# Dodecin flavoprotein: minibinder interface notes

The target is the bacterial dodecin flavoprotein, a small protein known for binding flavins. The binder is a 77-residue helical minibinder. Every structure and every binding effect described here was computed; none was measured in a laboratory.

Target sequence: MSEHVYKIVELVGSSPDGIEAAIQNAVSRASKTIRHMRWFEVVETRGHLAEGNIAHYQVTVKIGFTLEDGESL

Starting design: SEERLSERDQIARAWMRIMARLYAEGASLGELLRFMRPVDERRYRRVADRALASGDPEAQRAATIFLAVLEELRRRR

Computed backbone of the complex, before any changes:
């Protein structure tokens, strides 16, 4: 059982290519500033409609990561 | 084909691929198992089986790791 403390951020990823691409976009963006990401959880999925079509998929994710010593909360 | 997967199956497939990458980068199975919902096990197995049949080496690697995680979960019962 892990004894680490985890910080969570919530992001919305977006993509015209589907929910998997939207999730990957959120994770990829988070990886530019967050180290030691450990998991994600999908909170919800939404779609932006235009002219009767899904223009893009929007996925809200929570990304959990560990902190390094001395890193602020 | 991705058009045949339900939304929940697509989320499970994304989770499986990202989890396998995190495992390869040093995340422990305990951390990964902590946040997997047990009620989704049948879905994860179906998605993993499709990935094993896919001919995509990256998808096959992710599925192999995921099935090992699921087997470890079953052994704990």
């Amino acid at each position: 059982m892990s004894e680490h403390v985890y910080k969570i951020v919530e992001l919305v990823g977006s993509s015209p290519d589907g929910i998997e691409a939207a999730i990957q976009n959120a994770v990829s963006r988070a990886s530019k500033t967050i180290r030691h990401m450990r998991w994600f959880e999908v909170v919800e999925t939404r779609g932006h409609l235009a002219e009767g079509n899904i223009a893009h998929y929007q996925v809200t994710v929570k990304i959990g990561f560990t902190l390094e010593d001395g890193e602020s909360l | 084909s991705e058009e045949r997967l339900s939304e929940r199956d697509q989320i499970a497939r994304a989770w499986m691929r990202i989890m396998a990458r995190l495992y390869a980068e040093g995340a422990s199975l305990g951390e990964l198992l902590r946040f997997m919902r047990p009620v989704d096990e049948r879905r994860y197995r179906r998605v993993a089986d499709r990935a094993l049949a896919s001919g995509d080496p990256e998808a096959q690697r992710a599925a192999t790791i995921f099935l090992a995680v699921l087997e470890e979960l079953r052994r704990r019962r």

In its modelled pose, the starting design laid helix 1 along the target's helix and across to a neighbouring strand. The binder's Gln10, Arg13 and Ala14 met the target's Glu20, with Arg13 forming a salt bridge. Ile11 packed on Val42, Ile18 on Val27 and Phe40, and Leu22 on Arg38. Trp15 packed on Phe40 and hydrogen-bonded to its backbone, while Glu7 hydrogen-bonded to Thr45. Helix 2 added a salt bridge from Glu31 to the target's Arg38 and packing of Phe35 on Trp39. Glu2, in the leading loop, sat near Glu20, a like charge.

Each step below was built on the template, meaning the best-ranked design so far.

## Helix 1 along the Glu20 ridge

Step 1 combined R13Q in helix 1 with E31L in helix 2. The pair ranked lower than the template, which stayed as it was. Arg13 had paired with the target's Glu20 and Glu31 with its Arg38. Both replacements are uncharged, so the loss of two salt bridges probably contributed. The model settled on no reliable pose, so new contacts could not be read.

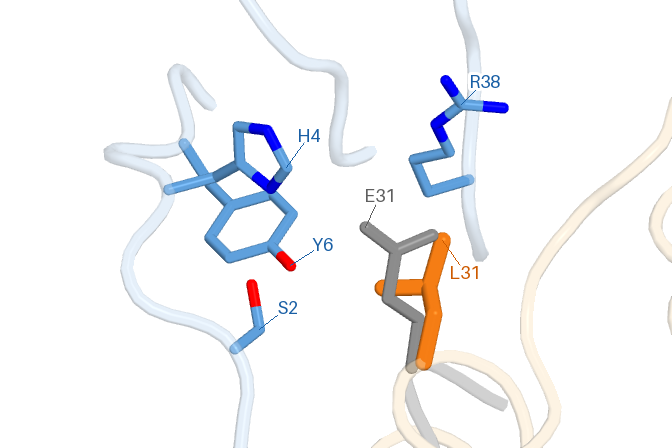
Close-up of E31L laid onto the earlier design's pose, near the target's Ser2, His4, Tyr6 and Arg38; the old side chain is gray, the new one orange and the target's residues blue. The close-ups each come from a single predicted structure, whose polar contacts are dashed; the description keeps to bonds found in a majority of the models.

Step 2 brought A14E and L22I, both in helix 1. Together they were predicted to diminish binding, and the template was kept. Ala14 had rested on the target's Glu20, with its backbone hydrogen-bonded there, and Leu22 had packed on Arg38. Glutamate is much larger than alanine, which may have crowded this close contact. The variant's own pose was unclear.

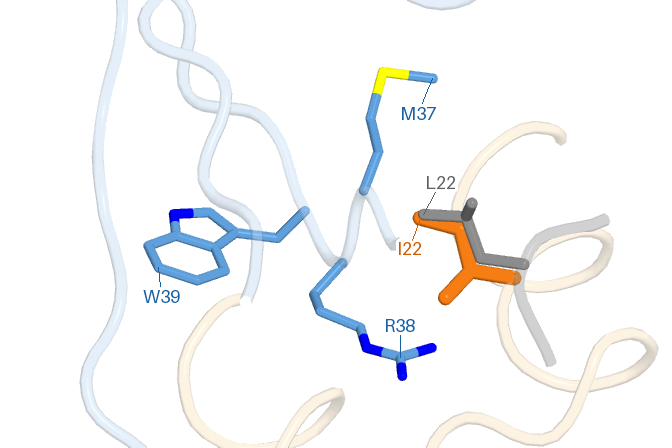
Close-up of L22I laid onto the earlier design's pose, near the target's Met37, Arg38 and Trp39.

Step 3 paired A14R with A48M, the latter in helix 3. This variant also ranked below the template, which carried on unchanged. Arginine has the charge to attract the target's Glu20, yet that did not rescue the design. Its bulk in place of Ala14 is a plausible problem, as it was for glutamate. Ala48 had no steady contact with the target, and no dependable pose showed what Met48 did.

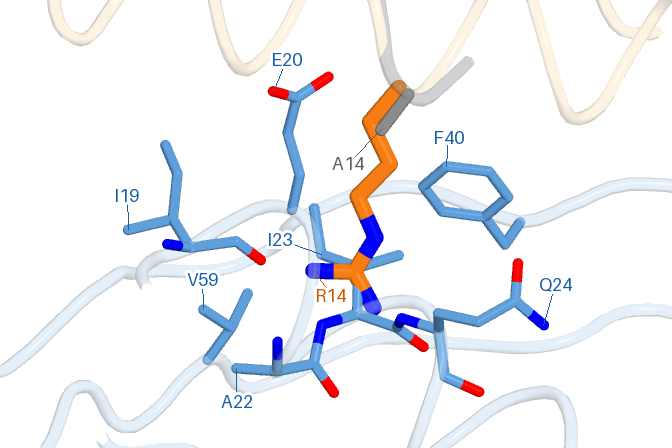
Close-up of A14R laid onto the earlier design's pose, with the target's Ile19, Glu20, Ala22, Ile23, Gln24, Phe40 and Val59.

Step 4 tested R13D and R21Y in helix 1. The outcome was a lower rank, with no change to the template. Asp13 would put a negative charge where Arg13 had bridged to the target's Glu20, so repulsion likely played a part. Arg21 had made only slight contact with Gln24, and the effect of Tyr21 could not be separated out.

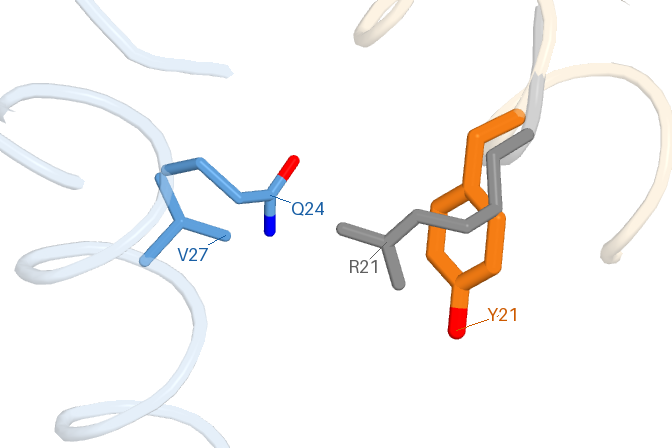
Close-up of R21Y laid onto the earlier design's pose, near the target's Gln24 and Val27.

## Helix 2 against Arg38 and Trp39

Step 5 joined E2A in the leading loop, R21Y in helix 1 and F35Y in helix 2. The trio ranked lower, leaving the template in place. E2A removed a like charge near the target's Glu20, but any benefit did not carry the set. Phe35 had packed on Trp39; tyrosine is also a large aromatic but adds a polar hydroxyl. With no trustworthy pose, the contacts do not say which swap did the harm.

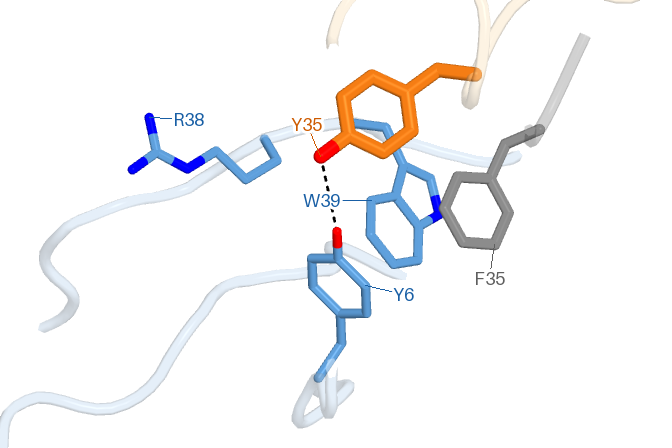
Close-up of F35Y, with the target's Tyr6, Arg38 and Trp39.

Step 6 made three swaps: Q10I in helix 1, and E31Q and R34M in helix 2. Binding was predicted to diminish, and the template held. Gln10 had packed on the target's Ile19 and Glu20, while Arg34 had only brushed Met1. Glutamine is close to glutamate in size but has no charge to pair with Arg38, a likely part of the cost. The new arrangement was not resolved.

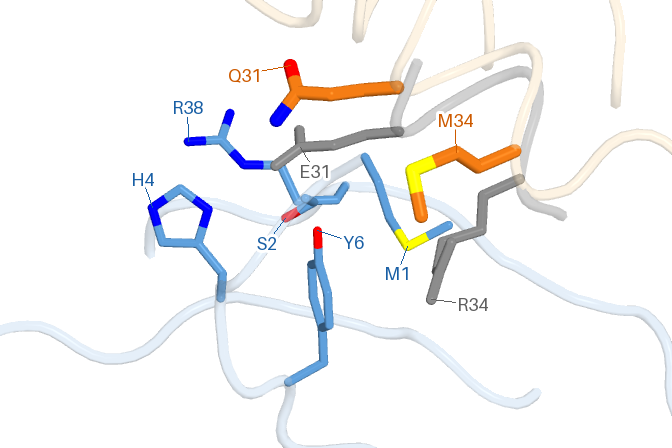
Close-up of E31Q and R34M laid onto the earlier design's pose, with the target's Met1, Ser2, His4, Tyr6 and Arg38.

Step 7 put R21K in helix 1 together with F35Y in helix 2. It too ranked below the template, which was retained. Lysine preserves the positive charge of Arg21, whose contact with the target's Gln24 was marginal anyway. Tyr35 again replaced the phenylalanine that packed on Trp39. The contacts offer no clear explanation, and the model was unsure of the pose.

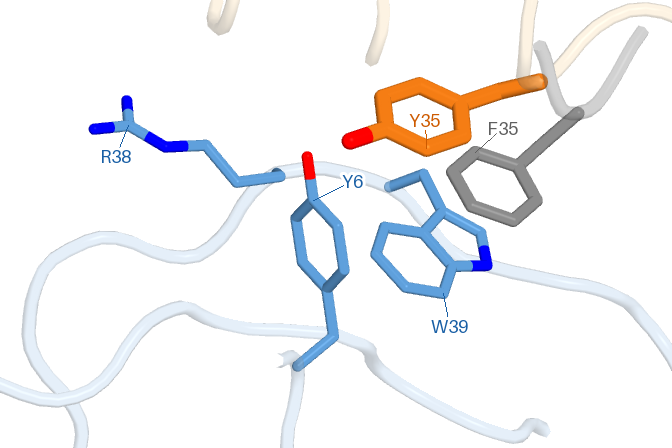
Close-up of F35Y laid onto the earlier design's pose, with the target's Tyr6, Arg38 and Trp39.

## Val42 and the Trp39 surface

Step 8 combined I11V in helix 1 with F35G in helix 2. The pair ranked far higher and became the new template. Val11 still packed on the target's Val42, a modest trim between two greasy side chains. Gly35 kept only faint contact with Trp39, Phe40 and Glu41. Meanwhile the binder's Leu22 now packed on Met37 and Trp39, and the backbone of Gly26 hydrogen-bonded to Arg38. Removing the bulky Phe35 may have allowed this closer fit, though the two swaps were not tested apart. Some packing by Glu7, Gln10 and Arg13 was lost.

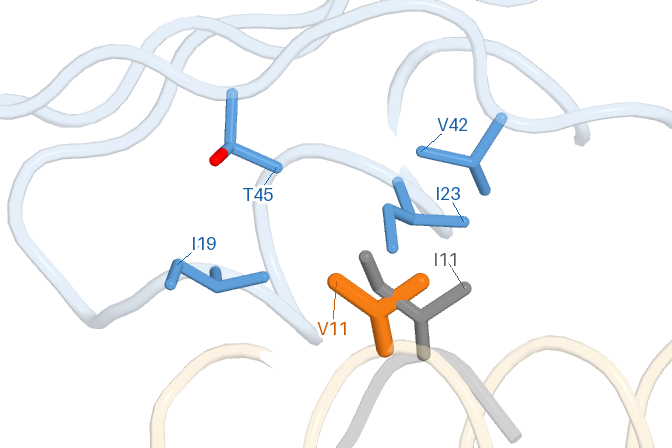
Close-up of I11V, with the target's Ile19, Ile23, Val42 and Thr45.

## Charge pairs at Glu20, Arg38 and Glu41

Step 9 introduced R17L in helix 1 and E31R in helix 2. The result ranked far lower, and the step 8 design remained the template. There, Arg17 formed a salt bridge with the target's Glu20, while Glu31 bridged to Arg38 and hydrogen-bonded to Tyr6. Leucine gives up the first charge pair, and Arg31 would face Arg38 with a like charge, so electrostatics probably drove much of the loss. No stable pose emerged.

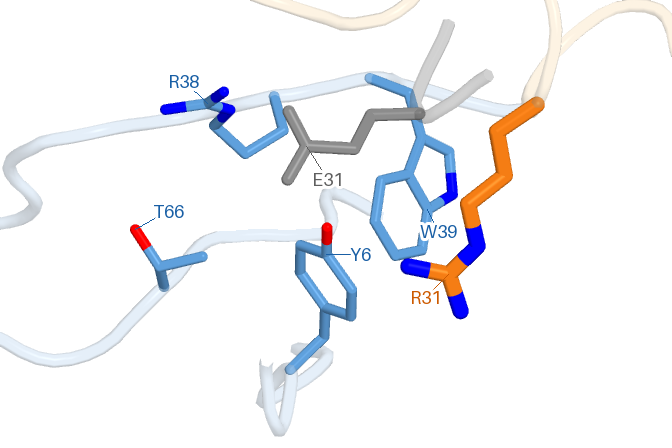
Close-up of E31R, with the target's Tyr6, Arg38, Trp39 and Thr66.

Step 10 assembled R13K in helix 1, G35A in helix 2 and R37S in the loop after it. Predicted binding fell heavily, and the template was unchanged. Lys13 could still have paired with the target's Glu20, so lost charge does not explain that swap. Arg37 had packed on Glu41, and serine is both shorter and uncharged, which may have mattered. Ala35 adds only a little bulk, and its share is unknown because the pose was not reliable.

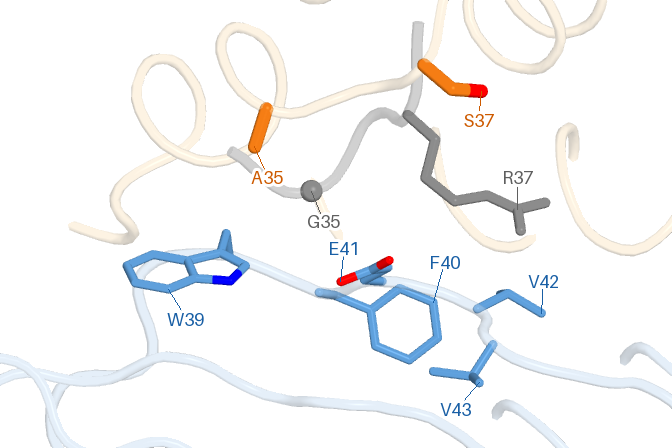
Close-up of R37S and G35A laid onto the earlier design's pose, with the target's Trp39, Phe40, Glu41, Val42 and Val43.

Step 11 carried A14R in helix 1 with E31N and L32M in helix 2. This combination ranked far below the template, which stayed. Ala14 had packed on the target's Glu20 and Ile23, and Leu32 had lightly touched Arg38 and Trp39. Asn31 is shorter than glutamate and cannot supply its charge to Arg38, a probable weakness. The model did not commit to a pose, so the three effects remain tangled.

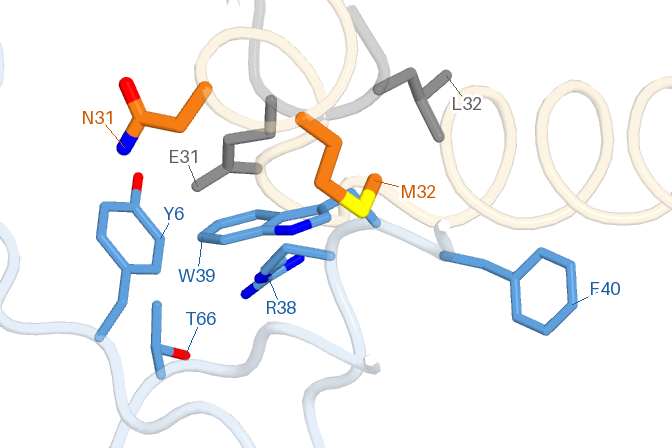
Close-up of E31N and L32M laid onto the earlier design's pose, with the target's Tyr6, Arg38, Trp39, Phe40 and Thr66.

## Thr45 and the edges of the interface

Step 12 mixed E7V in helix 1, R37N in the loop after helix 2 and D56S in a more distant loop. It ranked lower, and the template was kept. Here the pose was readable. Glu7 had packed on the target's Ile19 and hydrogen-bonded to Thr45; Val7 merely grazed Thr45. Asn37 lost the packing on Glu41, and position 56 had no steady contact before or after. Valine's inability to hydrogen-bond through its side chain probably contributed.

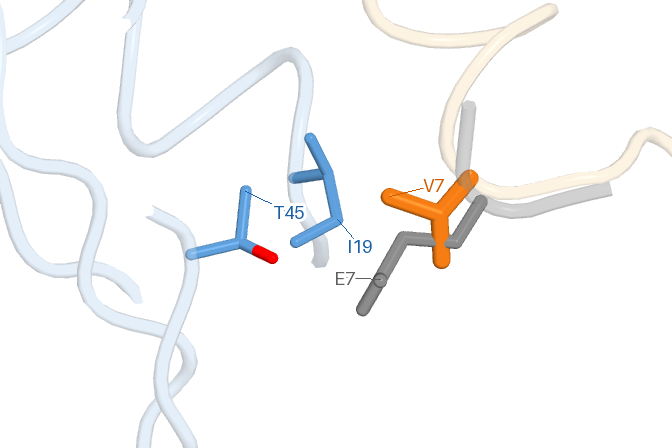
Close-up of E7V, with the target's Ile19 and Thr45.

Step 13 placed E31Y and G35E in helix 2. The pair was predicted to diminish binding greatly, and the template did not change. Tyr31 could offer an aromatic ring and a hydroxyl, but not the negative charge that had paired with the target's Arg38, and that is the likeliest loss. Glu35 also put a long, charged side chain where glycine had lain lightly against Trp39, Phe40 and Glu41. Its pose could not be trusted.

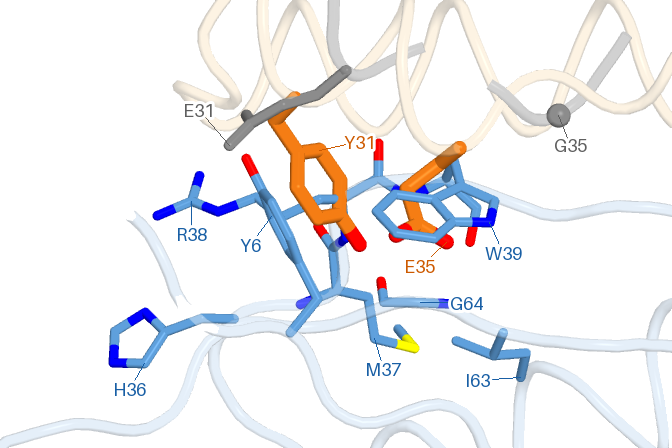
Close-up of E31Y and G35E laid onto the earlier design's pose, with the target's Tyr6, His36, Met37, Arg38, Trp39, Ile63 and Gly64.

Step 14 grouped R17Y and I18F in helix 1 with R37L beyond helix 2. It ranked far lower, so the template continued. Arg17 had bridged to the target's Glu20, Ile18 had packed on Val27 and Phe40, and Arg37 had packed on Glu41. Two positive charges facing acidic residues were lost at once, a reasonable partial explanation. Phe18 was bulkier than isoleucine, but its own effect was not isolated, and the pose was indistinct.

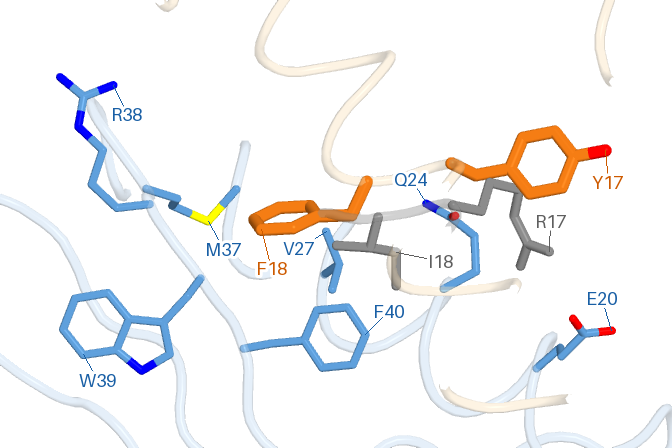
Close-up of I18F and R17Y, with the target's Glu20, Gln24, Val27, Met37, Arg38, Trp39 and Phe40.

Step 15 united A27D in the loop between helices 1 and 2 with L32I and R34H in helix 2. The outcome was far worse, and the template stood. Ala27 had packed on the target's Arg38, Leu32 had made light contact nearby, and Arg34 had packed on Tyr6 and Trp39. Asp27 might have been expected to attract Arg38, so simple charge matching does not account for the result. The contacts leave it unexplained.

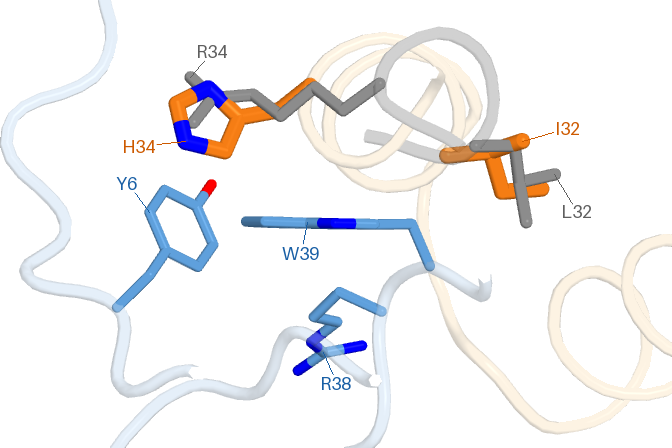
Close-up of R34H and L32I laid onto the earlier design's pose, with the target's Tyr6, Arg38 and Trp39.

## Phe40 and the helix 2 contact with Trp39

Step 16 united W15Q and M19N in helix 1 with R34I in helix 2. The trio ranked higher and became the new template. Gln15 kept both the packing on the target's Phe40 and the hydrogen bond to its backbone, despite losing the aromatic ring. Ile34 still packed on Trp39 but gave up Tyr6; its greasy side chain plausibly suits that aromatic surface. Position 19 had no steady contact in either design. Arg21 gained a hydrogen bond to Ser31, while Ala14's packing on Glu20 and Gly26's backbone bond to Arg38 disappeared. The gain belongs to the set, not to any one swap.

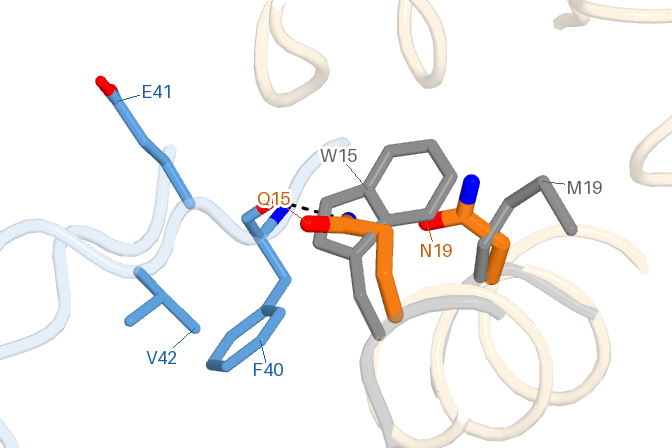
Close-up of W15Q and M19N, with the target's Phe40, Glu41 and Val42.

Step 17 tried G26Y, in the loop between helices 1 and 2, with E31L in helix 2. The design ranked far lower, and the step 16 template was kept. Gly26 had only skimmed the target's Arg38, so a large tyrosine there was a marked change of size. Leu31 could neither pair with Arg38 nor hydrogen-bond to Tyr6 through its side chain, which probably hurt. No firm pose was available to apportion the damage.

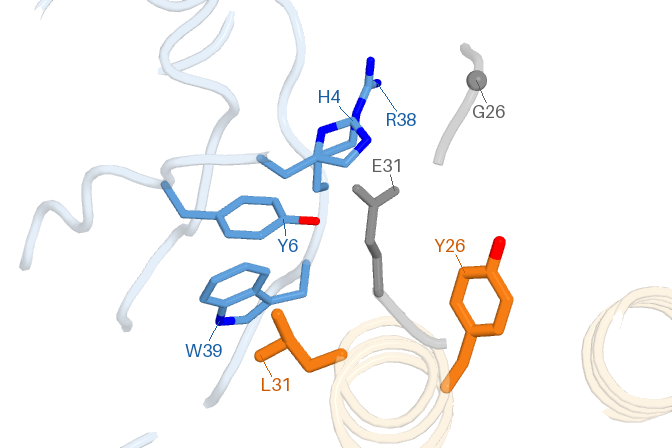
Close-up of E31L and G26Y laid onto the earlier design's pose, with the target's His4, Tyr6, Arg38 and Trp39.

Step 18 linked Q10I in helix 1 with E31Y and I34N in helix 2. A large drop in predicted binding followed, and the template was retained. Gln10 had packed on the target's Glu20, Glu31 had bridged to Arg38, and Ile34 had packed on Trp39. Asparagine is polar and smaller than isoleucine, a likely poorer match for Trp39. Since Glu31's charge went at the same time, the blame cannot be divided, and the pose was uncertain.

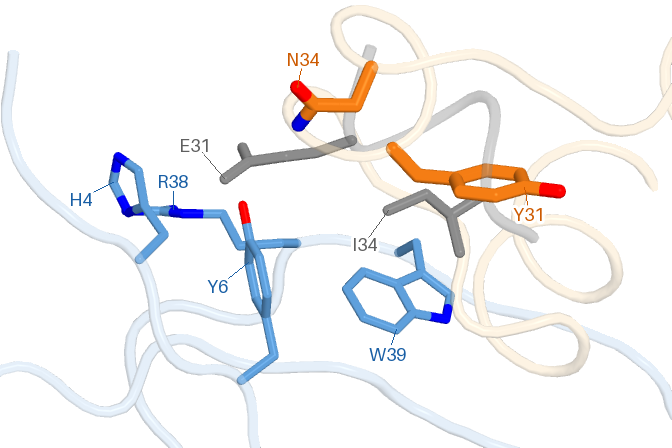
Close-up of E31Y and I34N laid onto the earlier design's pose, with the target's His4, Tyr6, Arg38 and Trp39.

Step 19 changed R13Q and L22N, both in helix 1. It ranked far lower, and the template was left alone. This pose was readable: Gln13 packed on the target's Glu20 but lost the salt bridge. Asn22 exchanged packing on Met37 and Trp39 for packing on Arg38 and a hydrogen bond to its backbone. Glu7 and Gln10 picked up some contacts, but Arg21 lost its bond to Ser31. Swapping a greasy side chain for a polar one beside Met37 and Trp39 probably cost more than the new bond returned.

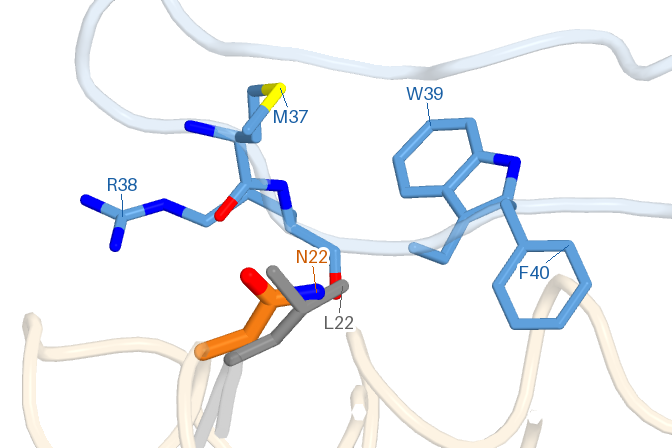
Close-up of L22N, with the target's Met37, Arg38, Trp39 and Phe40.

The best design overall was therefore the one from step 16, which ranked far higher than the starting design. It carried I11V, W15Q, M19N, R34I and F35G.

Final design: SEERLSERDQVARAQMRINARLYAEGASLGELLIGMRPVDERRYRRVADRALASGDPEAQRAATIFLAVLEELRRRR

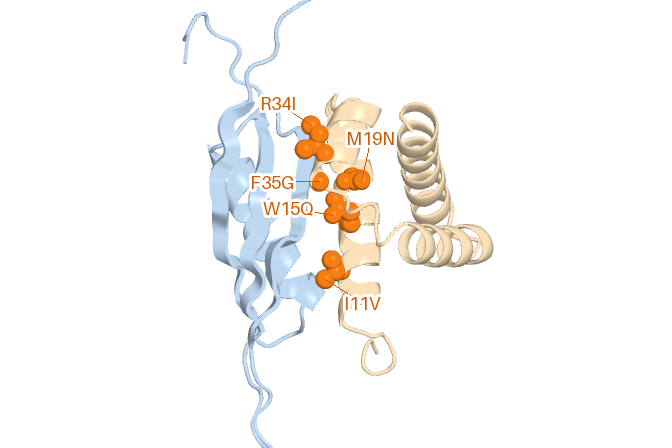
The whole final complex, with the target in pale blue, the binder in pale orange and the side chains that differ from the start shown as orange spheres.

## What this target wants from a binder

The predictions favor a binder that matches charge at the edges and fits closely over the greasy surface between. Position 31 gave the most consistent signal: glutamate faced the target's Arg38 and Tyr6, and every replacement tried there lowered the rank, though always alongside other swaps. An acid is the favored choice. Arginine at 13 and 17 suited Glu20, with the caution that Lys13 also fell in a mixed set. Glu7 appeared useful for its hydrogen bond to Thr45.

Between those charges, the predictions favored Val11 against Val42, Ile18 against Phe40, Leu22 against Met37 and Trp39, and Ile34 against Trp39. Position 15 needed no aromatic ring: glutamine could pack on Phe40 and hydrogen-bond to its backbone. Small residues looked best at 14, and glycine at 35, where the better-ranked designs left room near Trp39.

What to avoid, on this evidence, is removing the charge at 31, placing an acid at 13, putting long side chains at 14 or 35, and making 22 or 34 polar with asparagine. Most of these swaps were tested in company, so they are leanings rather than settled rules.